The target was a bacterial Fido domain-containing protein.

Target sequence: MMRYLTVEEVILIHEYVLQLYGGVPGIRSIALLESAVHRPVTSFGGSDLYLSVFDKSASLIHAIIKNHPFVDGNKRTAIVSGIVFLRMNKYKLVVSEKRLIKLALDIADSEISLDDLSEFLKSYSVFK

Starting nanobody, numbered sequentially: EVQLVESGGGLVQAGGSLRLSCVASGITFNNMGQAWYRQPPGNERDWVATIANDEIFYADSVKGRFTVSRDNAKNTLYLQMNSLEPEDTATYYCWDNKNEIWGQGTLVTVSS

Folding the sequences together gives this model.
Amino acid sequence: MMRYLTVEEVILIHEYVLQLYGGVPGIRSIALLESAVHRPVTSFGGSDLYLSVFDKSASLIHAIIKNHPFVDGNKRTAIVSGIVFLRMNKYKLVVSEKRLIKLALDIADSEISLDDLSEFLKSYSVFK
Amino acid sequence: EVQLVESGGGLVQAGGSLRLSCVASGITFNNMGQAWYRQPPGNERDWVATIANDEIFYADSVKGRFTVSRDNAKNTLYLQMNSLEPEDTATYYCWDNKNEIWGQGTLVTVSS
């Protein structure tokens, strides 16, 4: 059964990100945060829009970066949230932090599609 | 029609070496990646190593002893296993990320 992050859990991740890397605290828009956090469960006619754990993780990362719901730390919060989501669903991401930072920048600049992000996550995830 | 076939397993003494092969048919190995997993007797399948986009990652337990390579012309994934230990005894499986398929496995037994 798929496990999902809650809005409160993403807020805790954001607080953790700021503690480690610095930045200005605060939520710029709670509505945009809720929209981003709920993106993985989006459905039409009873069918999920995002099917695989990797599609769902990609949608979460992409939505947090694009919606920009926090004052600061959106890119790092998005990446950590995606990693936590994968781990909750028994996948470990085996990729360097440097590569993850570049990925987040590419998402923000629209240099990578959602499908490409999902394929990246799938390629670098191992089960357990 | 898509099939992965592992070979090269067998009985080897501790400290020895083996080279495993995984030949793909019905697909061509791609950049989305392939992996080796192993299942020790009576235990769950564990990740061993991954090659994706020419980057290679190893489980801590095999770092420095195992080497993954891929020959795209032969559509073959390799696992070179050196300095084998009895704890490496397992059935070794090839995995393709894109097609989400397993090979049937090849048994490696490391005797003390």
């Amino acid at each position: 059964m798929m496990r999902y992050l809650t809005v409160e859990e993403v807020i805790l991740i954001h607080e953790y990100v700021l503690q480690l890397y610095g930045g200005v605290p605060g939520i710029r828009s709670i509505a945009l945060l809720e929209s981003a956090v709920h993106r993985p469960v989006t459905s039409f006619g009873g069918s999920d829009l995002y099917l695989s754990v990797f599609d769902k993780s990609a949608s979460l990362i992409h939505a947090i970066i694009k919606n920009h719901p926090f004052v600061d730390g959106n890119k790092r919060t998005a990446i950590v949230s995606g990693i936590v989501f994968l781990r909750m669903n028994k996948y470990k991401l085996v990729v360097s932090e440097k590569r993850l930072i570049k990925l987040a920048l590419d998402i923000a600049d629209s240099e990578i599609s959602l499908d490409d992000l999902s394929e990246f996550l799938k390629s670098y995830s191992v089960f357990k | 029609e898509v099939q992965l076939v592992e070979s090269g397993g067998g009985l080897v003494q501790a400290g020895g070496s083996l080279r495993l092969s995984c030949v793909a048919s019905g697909i061509t190995f791609n950049n989305m990646g392939q992996a080796w997993y192993r299942q020790p007797p009576g235990n769950e399948r564990d990740w061993v190593a991954t090659i994706a986009n020419d980057e290679i990652f190893y489980a801590d337990s095999v770092k420095g002893r195992f080497t993954v390579s891929r020959d795209n012309a032969k559509n073959t994934l390799y696992l070179q296993m050196n300095s084998l230990e009895p704890e490496d005894t397992a059935t070794y499986y090839c995995w393709d990320n894109k097609n989400e398929i397993w090979g049937q496995g090849t048994l490696v037994t490391v005797s003390s």

All structures and binding effects here were predicted by computation, and none was measured.

## Design 1

The Ala52 to Val, Asn97 to Thr and Lys98 to Thr variant was predicted to bind more strongly than the starting nanobody. Val52 in CDR2 kept alanine's contact with target Tyr124 and also reached Ser123. In CDR3, Thr97 traded a hydrogen bond to the target's Ser123 backbone for packing against its Lys122, which residue 98 still only grazed. Binder Trp95 and Trp102 newly packed against target Phe127. Closer packing may explain the gain, and all three substitutions were carried forward as the incumbent.

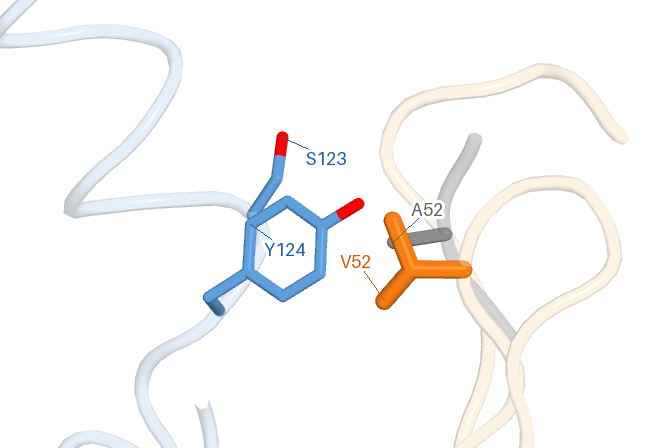
Ala52 to Val beside target Ser123 and Tyr124, with the old side chain gray, the new one orange and target residues blue. In every panel, a dashed line is a polar contact in that particular model; some don't hold up in repeat predictions, and the text doesn't count them.

## Design 2

With Glu55 to Ile, Phe57 to Met and Glu100 to Asp, predicted affinity came out far behind the incumbent's. No reliable pose emerged. In CDR2, Glu55 had formed a salt bridge with target Arg99 and a hydrogen bond with Tyr124, both impossible for isoleucine. Phe57 had rested against target Val94 and Tyr124, and CDR3 Glu100 had paired with target Lys122.

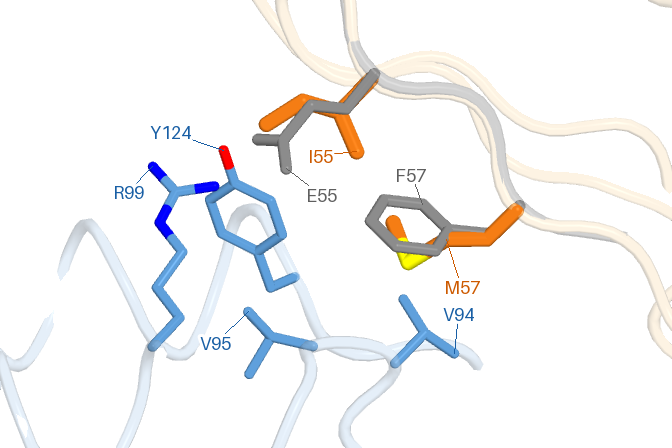
Glu55 to Ile and Phe57 to Met, overlaid on the incumbent's pose near target Val94, Val95, Arg99 and Tyr124.

## Design 3

Under Met32 to Phe, Val52 to Leu and Phe57 to Leu, predicted binding was severely impaired, and the nanobody's placement became uncertain. Met32 in CDR1 had lain against target Glu119 and Lys122, charged neighbors poorly suited to a phenyl ring. The leucines also reshaped the packing around target Tyr124.

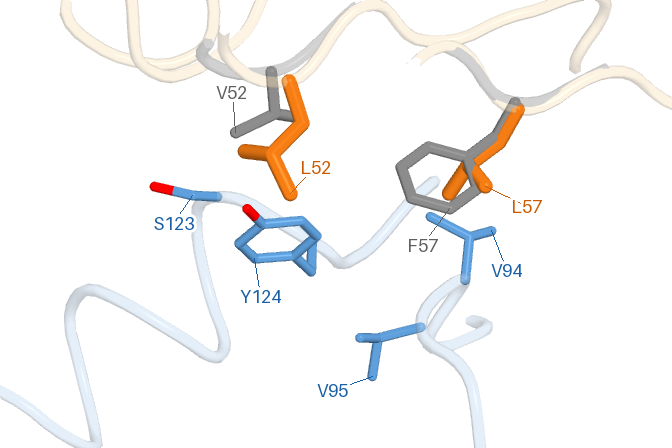
Val52 to Leu and Phe57 to Leu, overlaid on the incumbent's pose near target Val94, Val95, Ser123 and Tyr124.

## Design 4

When Met32 to Trp, Glu55 to Phe and Phe57 to Leu were introduced, modelled binding weakened sharply, leaving no dependable pose. Phe55 could not replace the salt bridge to target Arg99, and tryptophan may have been too bulky for methionine's place.

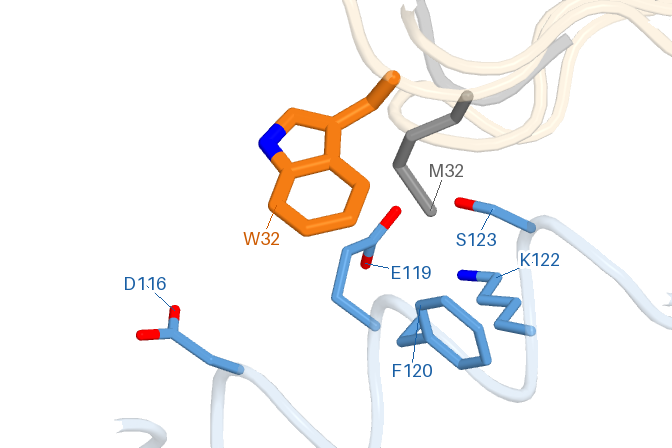
Met32 to Trp near target Asp116, Glu119, Phe120, Lys122 and Ser123.

## Design 5

Applying Glu55 to Asp, Phe57 to His and Glu100 to Arg sent predicted binding far down, with no settled pose. Asp55 kept the charge but perhaps lacked the reach to target Arg99. His57 offered a more polar ring to target Val94, and Arg100 reversed the charge that had complemented target Lys122.

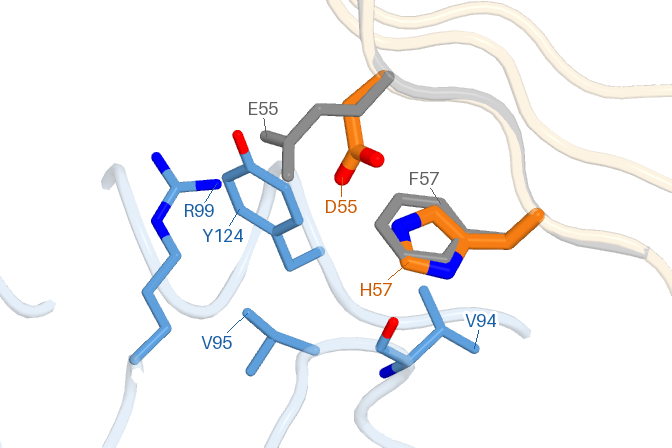
Glu55 to Asp and Phe57 to His, overlaid on the incumbent's pose near target Val94, Val95, Arg99 and Tyr124.

## Design 6

The Phe57 to Trp, Thr97 to Asn and Glu100 to Trp variant was predicted to be a much weaker binder and could not be placed reliably. Asn97 had been accommodated in the starting nanobody, so suspicion fell on the tryptophans. One enlarged the ring beside target Val94, and the other removed the acid paired with target Lys122.

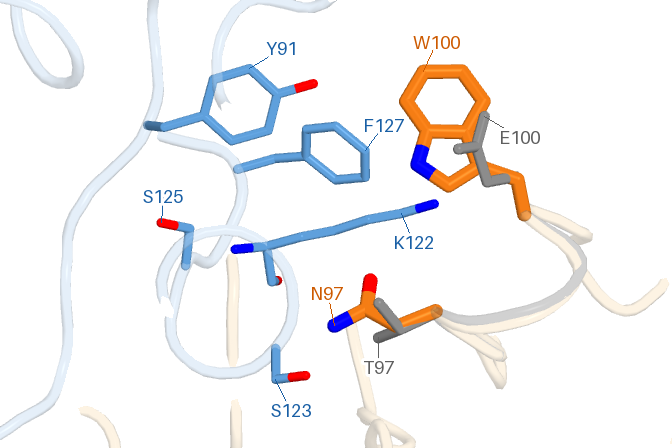
Glu100 to Trp and Thr97 to Asn, overlaid on the incumbent's pose near target Tyr91, Lys122, Ser123, Ser125 and Phe127.

## Design 7

With Met32 to Glu, Asn53 to Ile and Trp95 to Ile, computed affinity fell well behind, and the pose was unresolved. Glu32 may have been repelled by target Glu119. Ile95 removed a ring that had met target Phe127, while Asn53 had only brushed target Tyr124 in the incumbent.

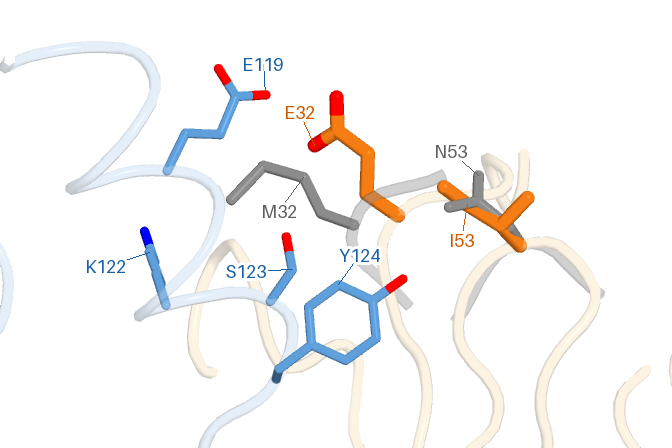
Met32 to Glu and Asn53 to Ile, overlaid on the incumbent's pose near target Glu119, Lys122, Ser123 and Tyr124.

## Design 8

Predicted binding under Val52 to Arg, Thr98 to Ser and Glu100 to Tyr was greatly impaired, without a credible pose. Arginine put a long, charged chain where valine had fitted against target Ser123 and Tyr124. Tyr100 gave up the salt bridge to target Lys122, whereas Thr98 had little contact to lose.

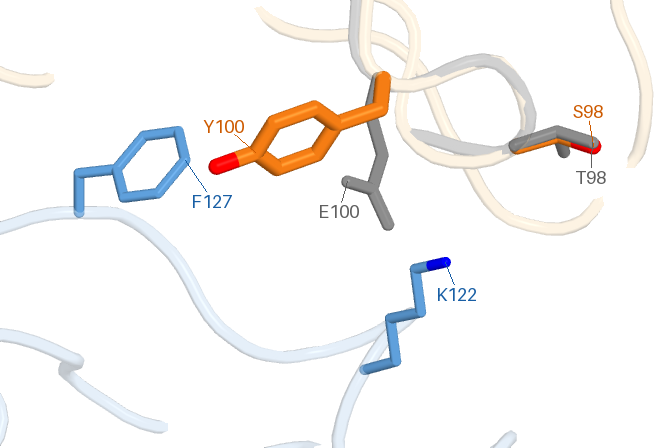
Glu100 to Tyr and Thr98 to Ser, overlaid on the incumbent's pose near target Lys122 and Phe127.

## Design 9

Introducing Met32 to His, Val52 to Ala and Glu100 to Arg greatly weakened predicted binding and left the pose in doubt. Ala52 restored the smaller starting residue, which had not reached target Ser123. His32 replaced a flexible chain with a ring, and Arg100 probably repelled target Lys122.

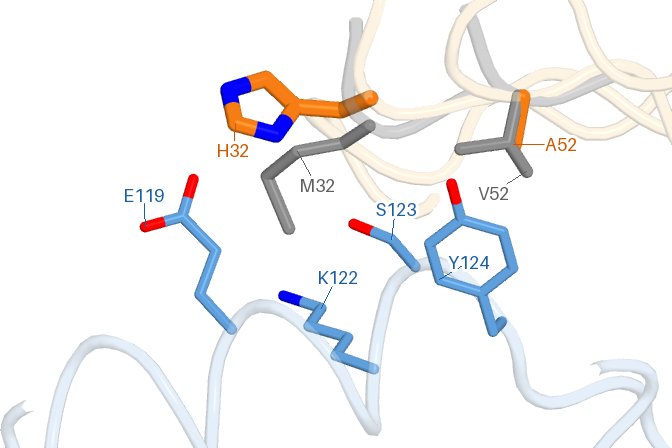
Met32 to His and Val52 to Ala, overlaid on the incumbent's pose near target Glu119, Lys122, Ser123 and Tyr124.

## Design 10

Once Met32 to Tyr, Val52 to Ala and Glu55 to Asp were applied, expected binding dropped steeply, and no convincing pose remained. Both CDR2 substitutions shortened side chains that had touched target Tyr124, while position 32 again presented a ring to target Glu119 and Lys122.

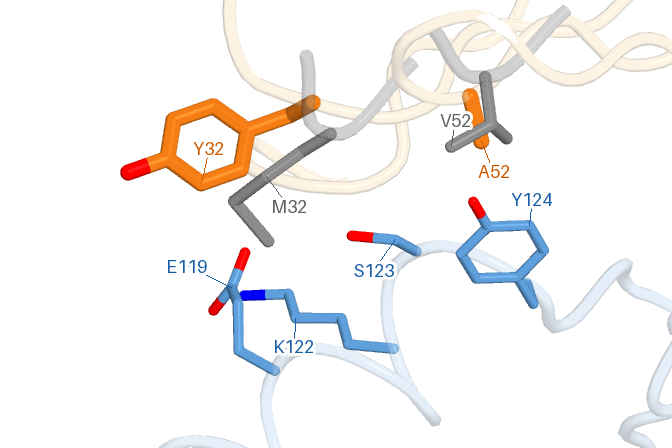
Met32 to Tyr and Val52 to Ala near target Glu119, Lys122, Ser123 and Tyr124.

## Design 11

The Val52 to Leu, Phe57 to Leu and Thr98 to Asn variant was modelled as a far weaker binder with no trustworthy pose. Thr98 had been peripheral, so the leucine pair shared with design 3 seemed the likelier cause, perhaps through a poorer fit around target Tyr124.

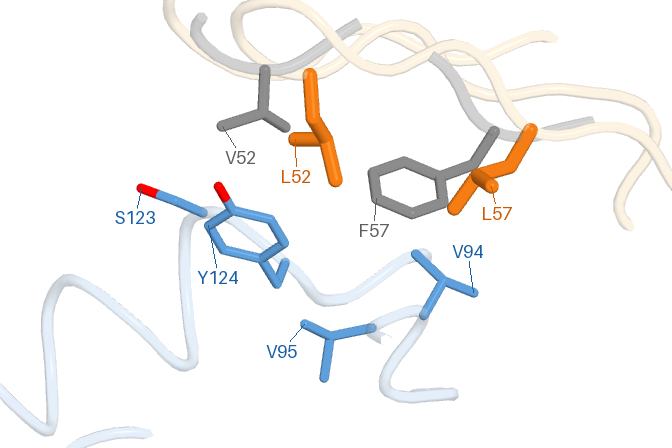
Val52 to Leu and Phe57 to Leu near target Val94, Val95, Ser123 and Tyr124.

## Design 12

With Met32 to His, Val52 to Leu and Glu55 to Leu, predicted affinity trailed the incumbent's by a wide margin. The nanobody adopted a different pose. Leu52 met target Glu9, Ile13 and Met88, Leu55 met target Val84 and Arg87, and His32 skimmed target Arg3 and Glu9. These contacts apparently did not compensate for those lost around target Arg99 and Tyr124.

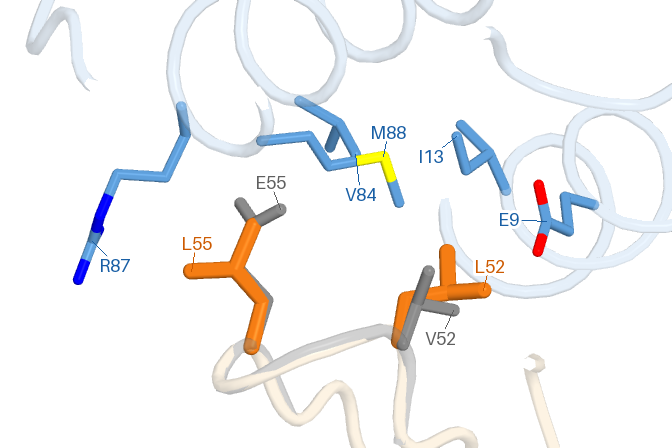
Val52 to Leu and Glu55 to Leu near target Glu9, Ile13, Val84, Arg87 and Met88, with the incumbent overlaid on the variant's pose.

## Design 13

Under Met32 to Arg, Trp95 to Tyr and Thr98 to Asp, predicted binding improved. Where methionine had simply packed, Arg32 formed a salt bridge with target Glu119 and a backbone hydrogen bond to Ser123. Asp98 turned a glancing contact with target Lys122 into a backbone hydrogen bond. Tyr95 lost tryptophan's contact with target Phe127 and found no steady partner. The polar gains plausibly outweighed that loss, though no substitution was tested alone. This design became the incumbent.

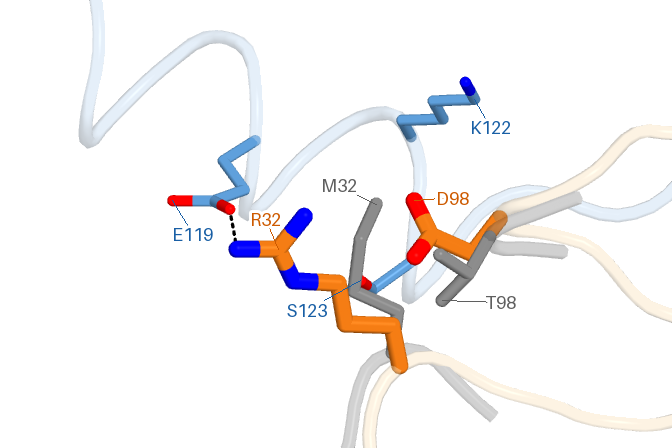
Met32 to Arg and Thr98 to Asp near target Glu119, Lys122 and Ser123.

## Design 14

When Thr50 to Ser, Phe57 to Trp and Thr97 to Ile entered the new incumbent, predicted binding weakened greatly, with no reliable placement. Thr50 in CDR2 had scarcely reached target Val126, and Thr97 had packed against target Lys122. Phe57 had by now engaged target Val95 alongside Val94 and Tyr124, a site that tryptophan may have overfilled.

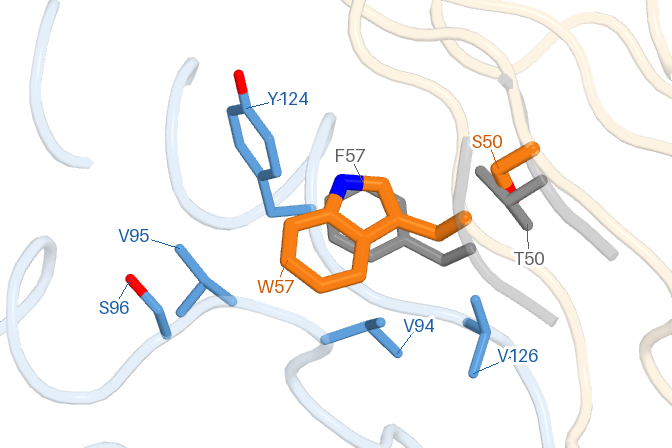
Phe57 to Trp and Thr50 to Ser near target Val94, Val95, Ser96, Tyr124 and Val126.

## Design 15

Applying Asn53 to Trp, Phe57 to Leu and Thr97 to Gln lowered computed binding substantially. Leu57 kept target Val94 and Tyr124 but lost Val95. Gln97 exchanged packing on target Lys122 for a hydrogen bond to the Ser123 backbone, and Trp53, like asparagine, only grazed target Tyr124. These modest changes did not fully explain so large a drop.

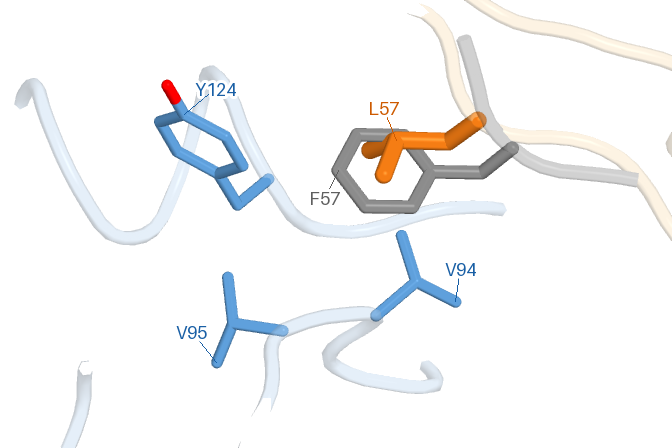
Phe57 to Leu near target Val94, Val95 and Tyr124.

## Design 16

The Val52 to Met, Phe57 to Leu and Asp98 to Thr variant was predicted to bind much more weakly, its pose undetermined. Reverting Asp98 may have cost the backbone hydrogen bond to target Lys122. A longer chain at 52 and the loss of the ring at 57 could also have disturbed packing on target Tyr124.

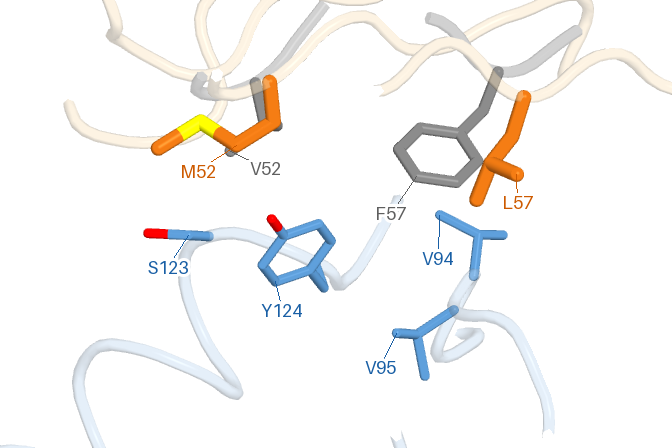
Phe57 to Leu and Val52 to Met near target Val94, Val95, Ser123 and Tyr124.

## Design 17

With Arg32 to Tyr, Phe57 to Tyr and Thr97 to Glu, modelled affinity came out far behind, and no firm pose was found. Tyr32 could not sustain the salt bridge to target Glu119. Tyr57 added a hydroxyl near the target's valines, and Glu97 put a charge where threonine had packed against target Lys122.

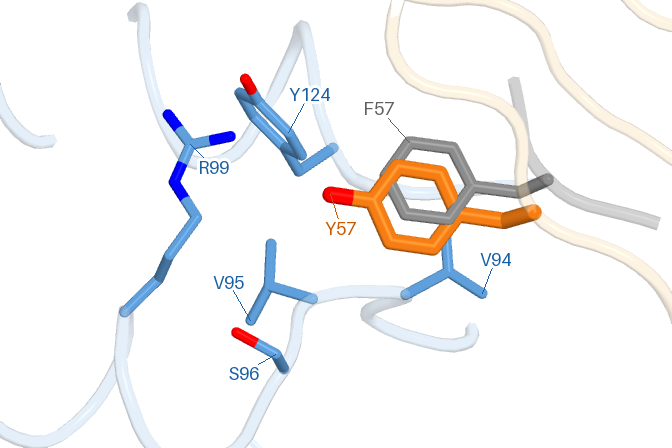
Phe57 to Tyr near target Val94, Val95, Ser96, Arg99 and Tyr124.

## What the predictions favored

Design 13 was the best overall, with a confidently modelled interface and far stronger predicted binding than the starting nanobody. It carried Arg32, Val52, Tyr95, Thr97 and Asp98.

Final sequence: EVQLVESGGGLVQAGGSLRLSCVASGITFNNRGQAWYRQPPGNERDWVATIVNDEIFYADSVKGRFTVSRDNAKNTLYLQMNSLEPEDTATYYCYDTDNEIWGQGTLVTVSS

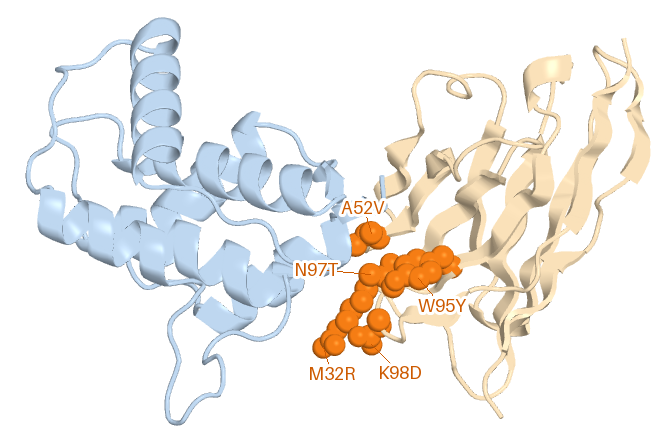
The final complex, with the target pale blue, the binder pale orange and side chains that differ from the start as orange spheres.

The predictions favored complementary charges around a closely packed core. Binder Arg32 paired with target Glu119, Glu55 with target Arg99, and Glu100 with target Lys122, which Thr97 and Asp98 also engaged. Around target Tyr124, they favored a compact hydrophobic valine at 52, a hydrogen-bonding glutamate at 55 and a phenyl ring at 57 that also covered target Val94 and Val95. Framework aromatics, never varied, completed the interface: Trp47 against target Val94 and Val126, and Tyr37 and Trp102 against target Phe127.

The predictions disfavored designs that replaced Phe57, shortened or removed the acids at 55 and 100, lengthened residue 52, or put a ring or an acid at 32. Because substitutions always came in groups, each of these preferences remained an inference.